# Redesigning a nanobody against sulfur carrier protein ThiS

The target was the bacterial sulfur carrier protein ThiS: MNVTVNGTTRQLPGATSIADLLKELGVSSEGTAVALNGAVVPRKEHGTTMLAAEDVVEVIRAVAGG

The starting nanobody, numbered sequentially along its chain, was: QVQLVESGGGLVQPGGSLRLSCAASGFTFSSYYMTWVRQAPGKGPEWIAVILTNGLVIRTDSTKGRFTISRDNAKNTLYLQMTSLKPEDTALYYCAKHDVINGVSEIGYRGPGTQVTVSS

Every structure and effect described here came from computer prediction, and none was confirmed by experiment.

## L56Y

The first mutant put tyrosine in place of L56, a leucine in the binder's CDR2 loop that rested against G38 and V40 in a loop of the target. Predicted binding was weaker, so the starting design remained the parent sequence, the one on which the next mutant was built. The model could not place the mutant with confidence. One possible reason is that a rigid ring fitted this loop less well than the smaller leucine.

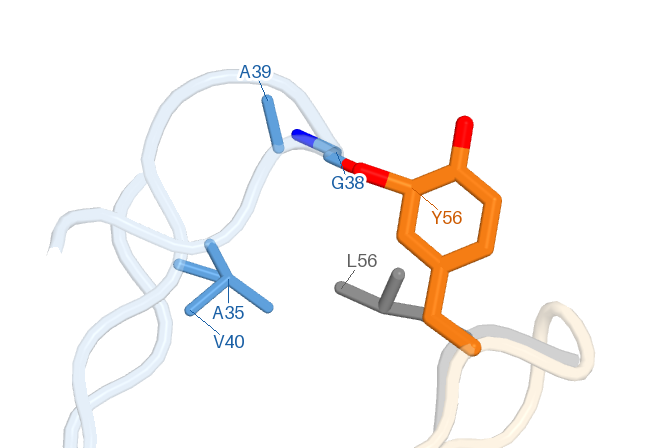
L56Y beside target residues A35, G38, A39 and V40, with the old side chain in gray, the new one in orange and the target in blue. Throughout, dashed lines are the polar contacts of just the one model drawn; the discussion ignores those that don't recur across predictions.

## N54S and H98Y

Binder N54, in CDR2, only grazed target G38, while H98, in CDR3, brushed target I60 and R61. With serine and tyrosine in their places, predicted affinity rose, and both replacements entered the parent sequence.

S54 made no lasting contact, but Y98 lay against target I60 and hydrogen-bonded to the backbone of R61. Binder V104 also reached target V27, while binder V50 and L56 lost touch with I60 and G38, respectively. Tyrosine's longer reach offers a plausible explanation, although neither replacement was tested alone.

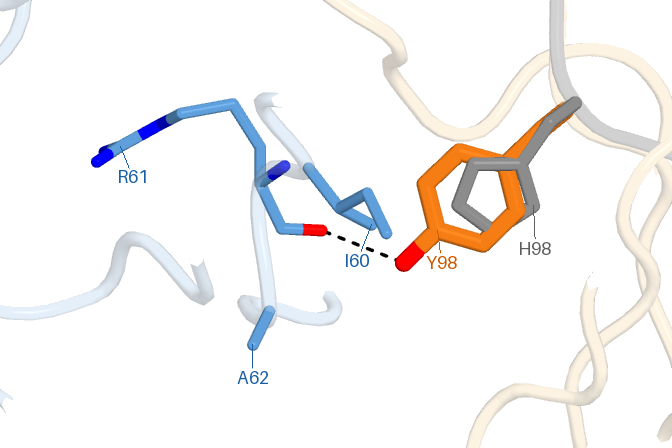
H98Y with target residues I60, R61 and A62.

## G103D and E106M

In the binder's CDR3, G103 formed a backbone hydrogen bond with target N6, and E106 leaned on target R61. Changing them to aspartate and methionine left computed binding about the same, and neither was kept. D103 preserved the hydrogen bond and added a salt bridge to target R10, while M106 still met R61. The new charge pair may have been worth little in water, or been offset by removing a negative charge near R61.

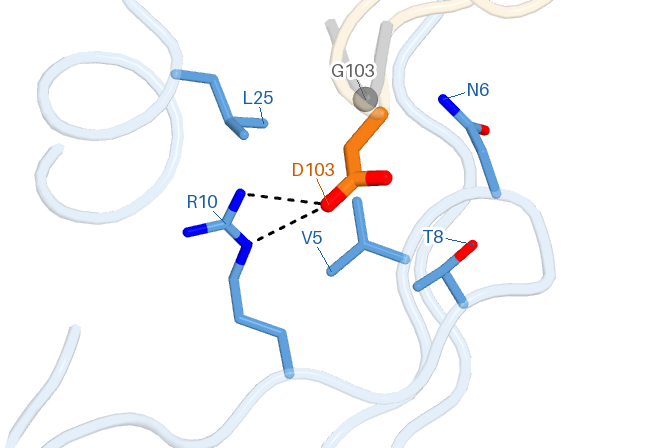
G103D among target residues V5, N6, T8, R10 and L25.

## S105Y

Binder S105, in CDR3, paired its backbone with those of V59 and R61 on a target strand and touched I60 between them. A tyrosine here was about as likely to bind, by the model, so serine stayed. Y105 retained those contacts and reached target N6, though binder V100 lost N6 amid other small rearrangements. Backbone pairing needs no particular side-chain atoms, which may explain the tolerance.

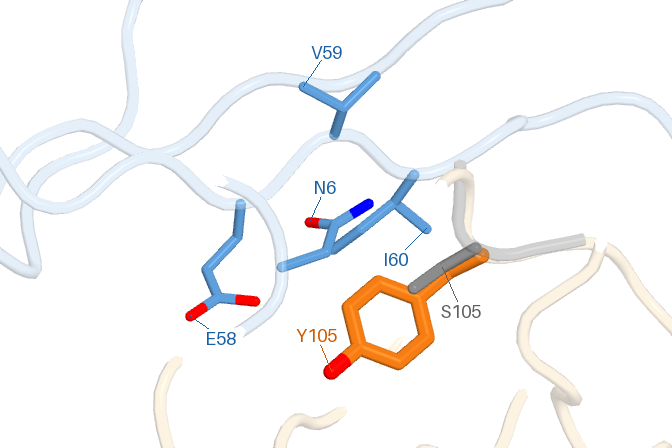
S105Y alongside target residues N6, E58, V59 and I60.

## L56F and I107L

This mutant placed phenylalanine at binder L56, which touched target V40, and leucine at CDR3 residue I107, which skimmed target V63 and A64. The modelled interaction got much weaker, and the pair was dropped. No reliable binding arrangement emerged. The result echoed the earlier ring at position 56, but I107L may also have contributed.

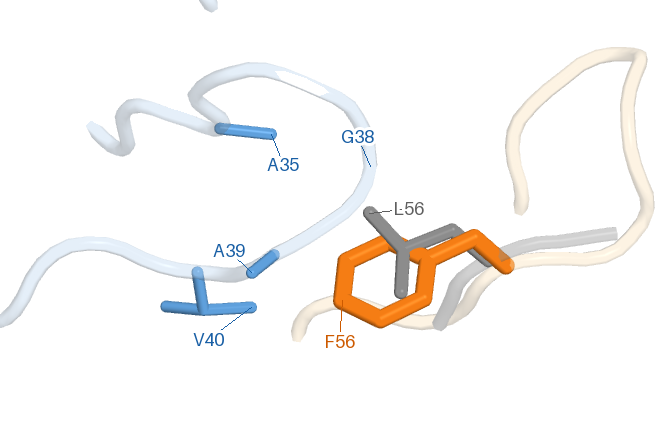
L56F overlaid on the parent's pose, near target residues A35, G38, A39 and V40.

## V104Q

The binder's V104, in CDR3, nestled among target L25, V27, V59 and R61. Predicted affinity fell sharply when it became glutamine, and valine was retained. The model settled on no convincing complex. Since this patch was largely hydrophobic, a polar amide would probably have given up water without finding good hydrogen-bond partners.

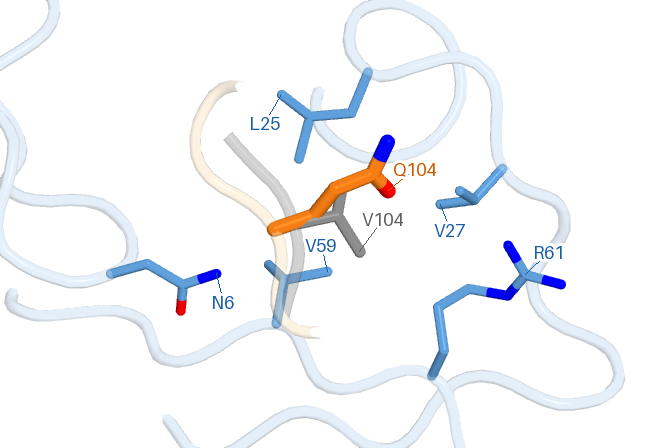
V104Q with target residues N6, L25, V27, V59 and R61.

## I58F and Y98L

Phenylalanine replaced I58, a CDR2 residue lying against target A33 and V40, and leucine replaced binder Y98, which engaged target I60 and R61. Computed binding went down steeply, leaving the parent sequence unchanged.

The nanobody shifted on the target. F58 now met target A35, G38 and E58, and L98 held no consistent contact. New interactions, including a salt bridge from binder E106 to target R61, did not compensate. Extra bulk at 58, the loss of tyrosine's hydrogen bond, or both could have been responsible.

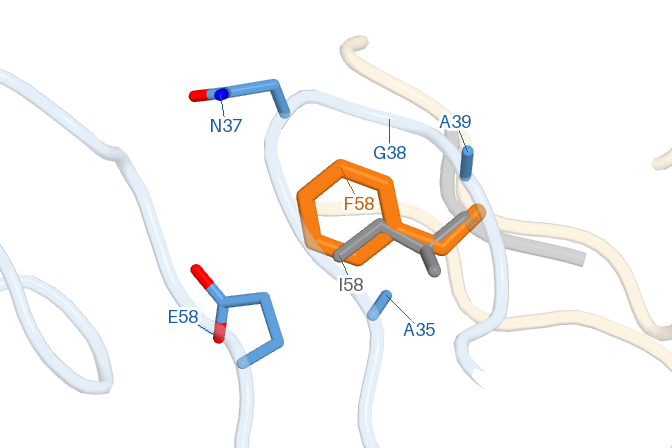
I58F with the parent overlaid on the mutant's pose, near target residues A35, N37, G38, A39 and E58.

## L52I and G103V

Binder L52, in CDR2, covered target E58 and I60, and binder G103 bonded through its backbone to target N6. With isoleucine and valine there, the mutant was far less likely to bind, by the model, and was set aside. I52 hardly reached either partner. V103 kept the hydrogen bond, but binder V100 lost N6. Both new side chains branch close to the backbone, which may have spoiled the fit at 52 or restricted the loop at 103.

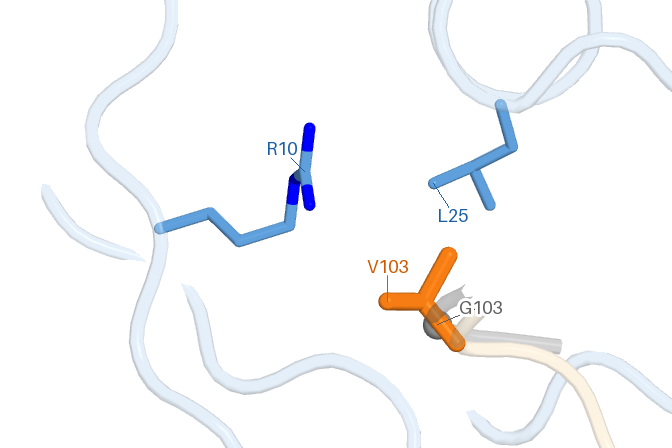
G103V near target residues R10 and L25.

## L56Q

Here glutamine alone replaced binder L56, the CDR2 neighbour of target V40. Predicted binding was much weaker, so leucine stayed. The mutant's placement was too uncertain to read contacts from. Glutamine is close to leucine in size, which suggests that a nonpolar surface mattered beside V40.

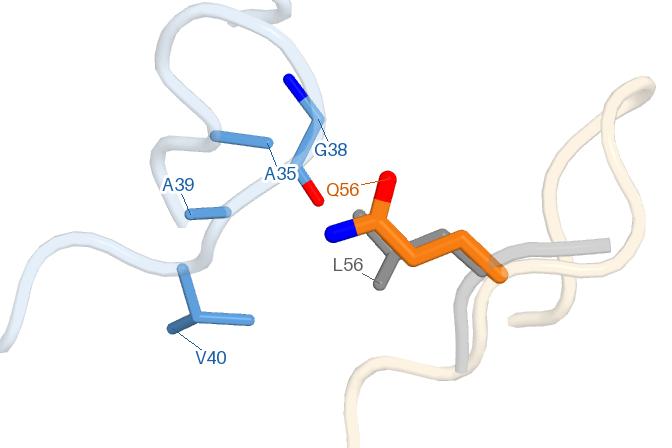
L56Q superimposed on the parent's pose, with target residues A35, G38, A39 and V40.

## Y32H and I58L

The binder's Y32, in CDR1, had no stable contact with the target, whereas its I58 touched target A33 and V40. Histidine and leucine at these positions made the modelled interaction weaker and were not adopted. H32 remained out of contact and L58 touched the same residues, so the contacts did not explain the decline.

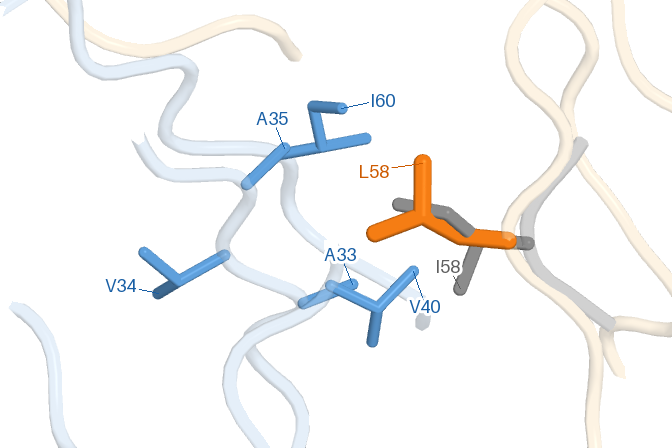
I58L with target residues A33, V34, A35, V40 and I60.

## Y33M

In the binder's CDR1, Y33 hydrogen-bonded to target E58 and rested on I60. Computed binding went down with methionine, and the replacement was discarded. M33 still touched I60 but no longer engaged E58, and binder W47 lost target V63, despite new contacts elsewhere. A flexible chain may have covered this strand less effectively than a flat ring, or the hydrogen bond may have been missed.

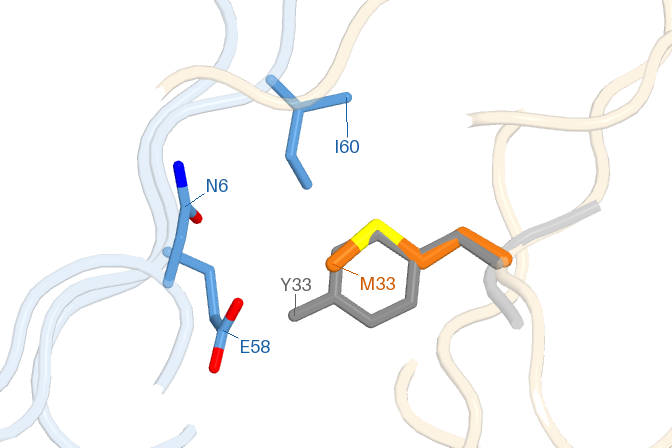
Y33M beside target residues N6, E58 and I60.

## L52P and V100Y

Proline took the place of binder L52, which contacted target E58 and I60, and tyrosine took that of CDR3 residue V100, which contacted target N6. Predicted affinity fell a long way, and neither was carried forward. The model found no dependable orientation. Proline could have distorted CDR2, and tyrosine could have crowded N6, but their effects could not be separated.

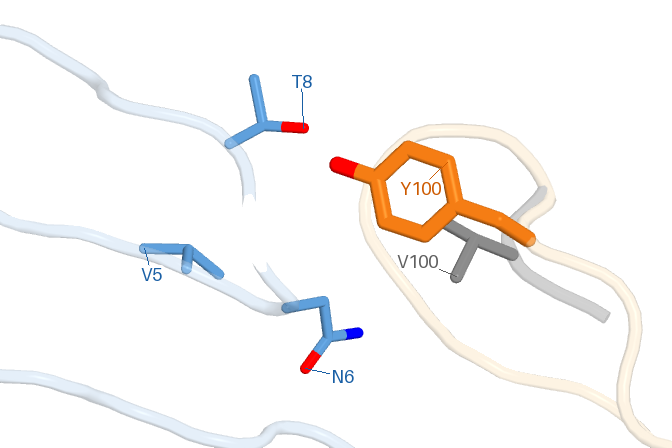
V100Y near target residues V5, N6 and T8.

## L56F and S105N

This mutant combined phenylalanine at binder L56, next to target V40, with asparagine at binder S105, the backbone partner of target V59 and R61. By the model it was much less likely to bind, and the parent sequence stood.

F56 touched target G38 instead of V40, while N105 kept I60 and R61 but lost the bond to V59. Binder L52 and I58 also slipped off I60 and A33, respectively. The interface seemed to loosen at both the strand and the loop, through either or both replacements.

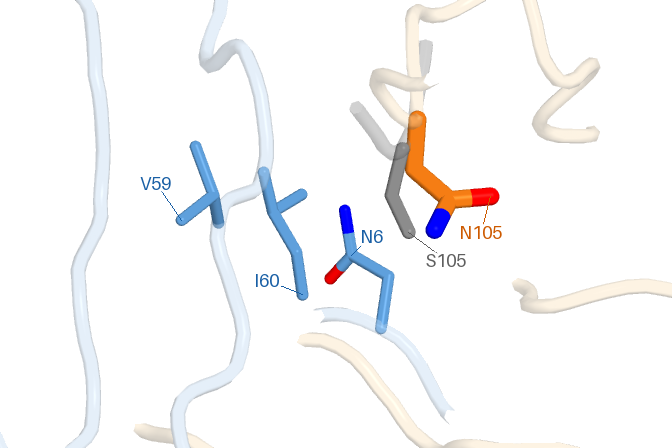
S105N with target residues N6, V59 and I60.

## Y98D and S105P

Binder Y98 and S105 both touched target I60 and hydrogen-bonded to the backbone of its strand. When they became aspartate and proline, the modelled interaction got far weaker, and the mutant was rejected. No trustworthy complex was predicted, but chemistry suggests reasons: proline lacks the backbone NH used in strand pairing, and aspartate would bring a charge toward hydrophobic I60.

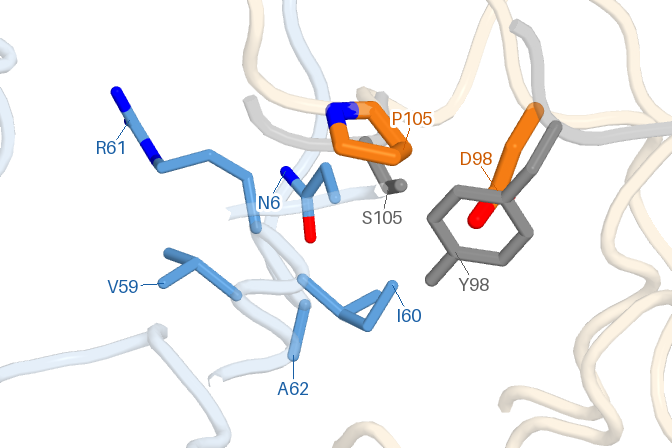
S105P and Y98D with target residues N6, V59, I60, R61 and A62.

## V104L

Leucine added one carbon to binder V104, which sat among target L25, V27, V59 and R61. Predicted binding was weaker, and valine again remained. L104 held L25 and V59 but lost V27 and R61, and nearby binder V100 came away from target N6. Together with the glutamine result, this suggested that the site favored a compact shape as well as hydrophobicity.

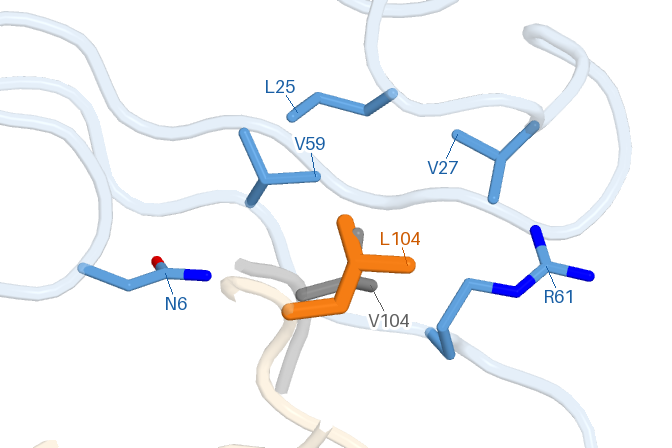
V104L among target residues N6, L25, V27, V59 and R61.

## Y33T and L56M

Threonine replaced binder Y33, the partner of target E58 and I60, and methionine replaced binder L56, beside target V40. Computed binding went down markedly, so both were abandoned. T33 scarcely reached I60, whereas M56 spread across target A35, G38, A39 and V40. Losing the ring may have outweighed that wider contact, though methionine could itself have been unfavorable.

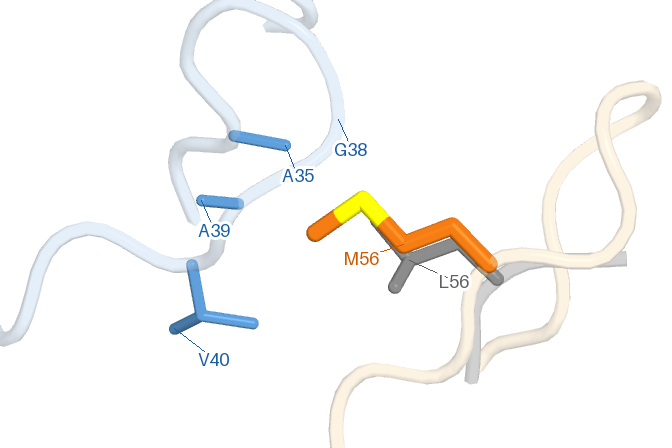
L56M with target residues A35, G38, A39 and V40.

## Y33F

Phenylalanine removed only the hydroxyl from binder Y33, which hydrogen-bonded to target E58 while its ring lay on I60. Predicted affinity rose, and Y33F joined the parent sequence. F33 rested against both E58 and I60 without the hydrogen bond. Set beside the methionine and threonine mutants, this implied that the ring was the useful part, and that the hydroxyl perhaps cost more to bury than its bond returned.

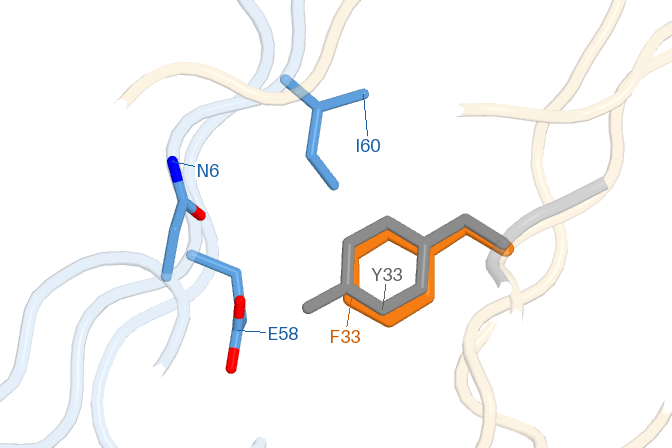
Y33F beside target residues N6, E58 and I60.

## L56F and G103H

In the updated parent sequence, L56 still touched target V40, and the G103 backbone still bonded to target N6. Phenylalanine and histidine at these sites made predicted binding far weaker and were not kept. Both contacts survived, leaving no visible cause. Every mutant containing L56F had fared badly, but always with a second replacement, so strain at 103 also remained possible.

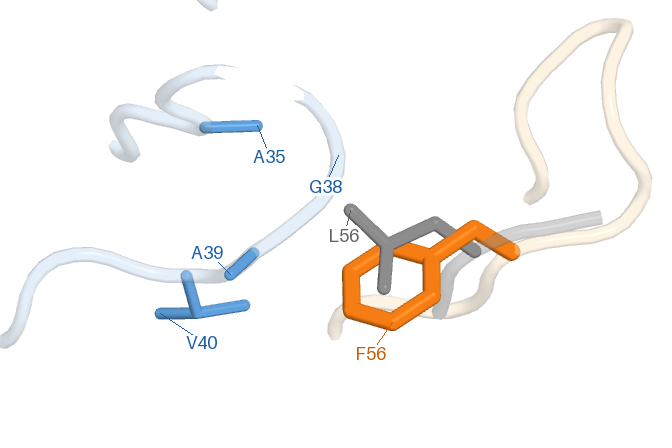
L56F near target residues A35, G38, A39 and V40.

## The design with Y33F, N54S and H98Y

The best design overall carried Y33F, N54S and H98Y: QVQLVESGGGLVQPGGSLRLSCAASGFTFSSYFMTWVRQAPGKGPEWIAVILTSGLVIRTDSTKGRFTISRDNAKNTLYLQMTSLKPEDTALYYCAKYDVINGVSEIGYRGPGTQVTVSS

It was far more likely to bind than the starting nanobody, by the model, although confidence in its predicted interface was moderate.

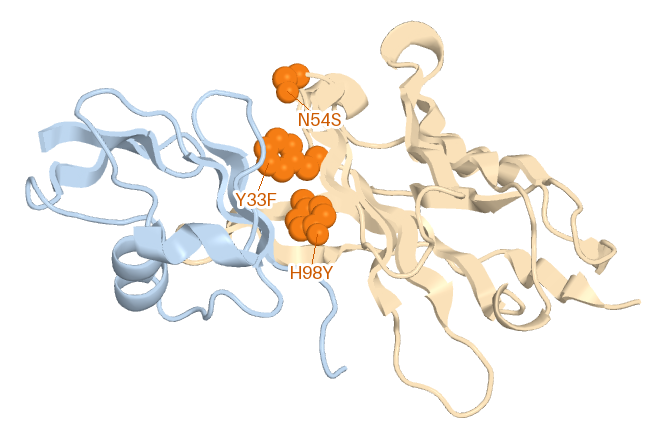
The whole final complex, with ThiS in pale blue, the nanobody in pale orange and the side chains that differ from the start as orange spheres.

## What ThiS wants from a binder

The predictions favored a binder built around the target strand from E58 to R61. Binder position 105 paired with its backbone, a role that serine and tyrosine filled about equally well. Around target I60, the preferred binder side chains were phenylalanine at 33, leucine at 52 and a tyrosine at 98 that also bonded to the R61 backbone, though the evidence for 52 and 98 came only from paired replacements.

On either side, the model favored aliphatic residues of the proper shape: a compact valine at 104 against target L25 and V59, leucine at 56 against V40, and isoleucine at 58 against A33 and V40. Binder V100 and G103 met target N6, binder E106 met R61, and the unaltered framework residue W47 covered target A62 and V63.

The predictions argued against glutamine at 56 or 104, a ring at 56, a longer side chain at 104 and loss of the ring at 33. Less directly, they also disfavored proline at 52 or 105 and valine or histidine at 103. An added salt bridge or a wider contact did not guarantee stronger predicted binding, and a close nonpolar fit around intact backbone pairing appeared to be the better guide.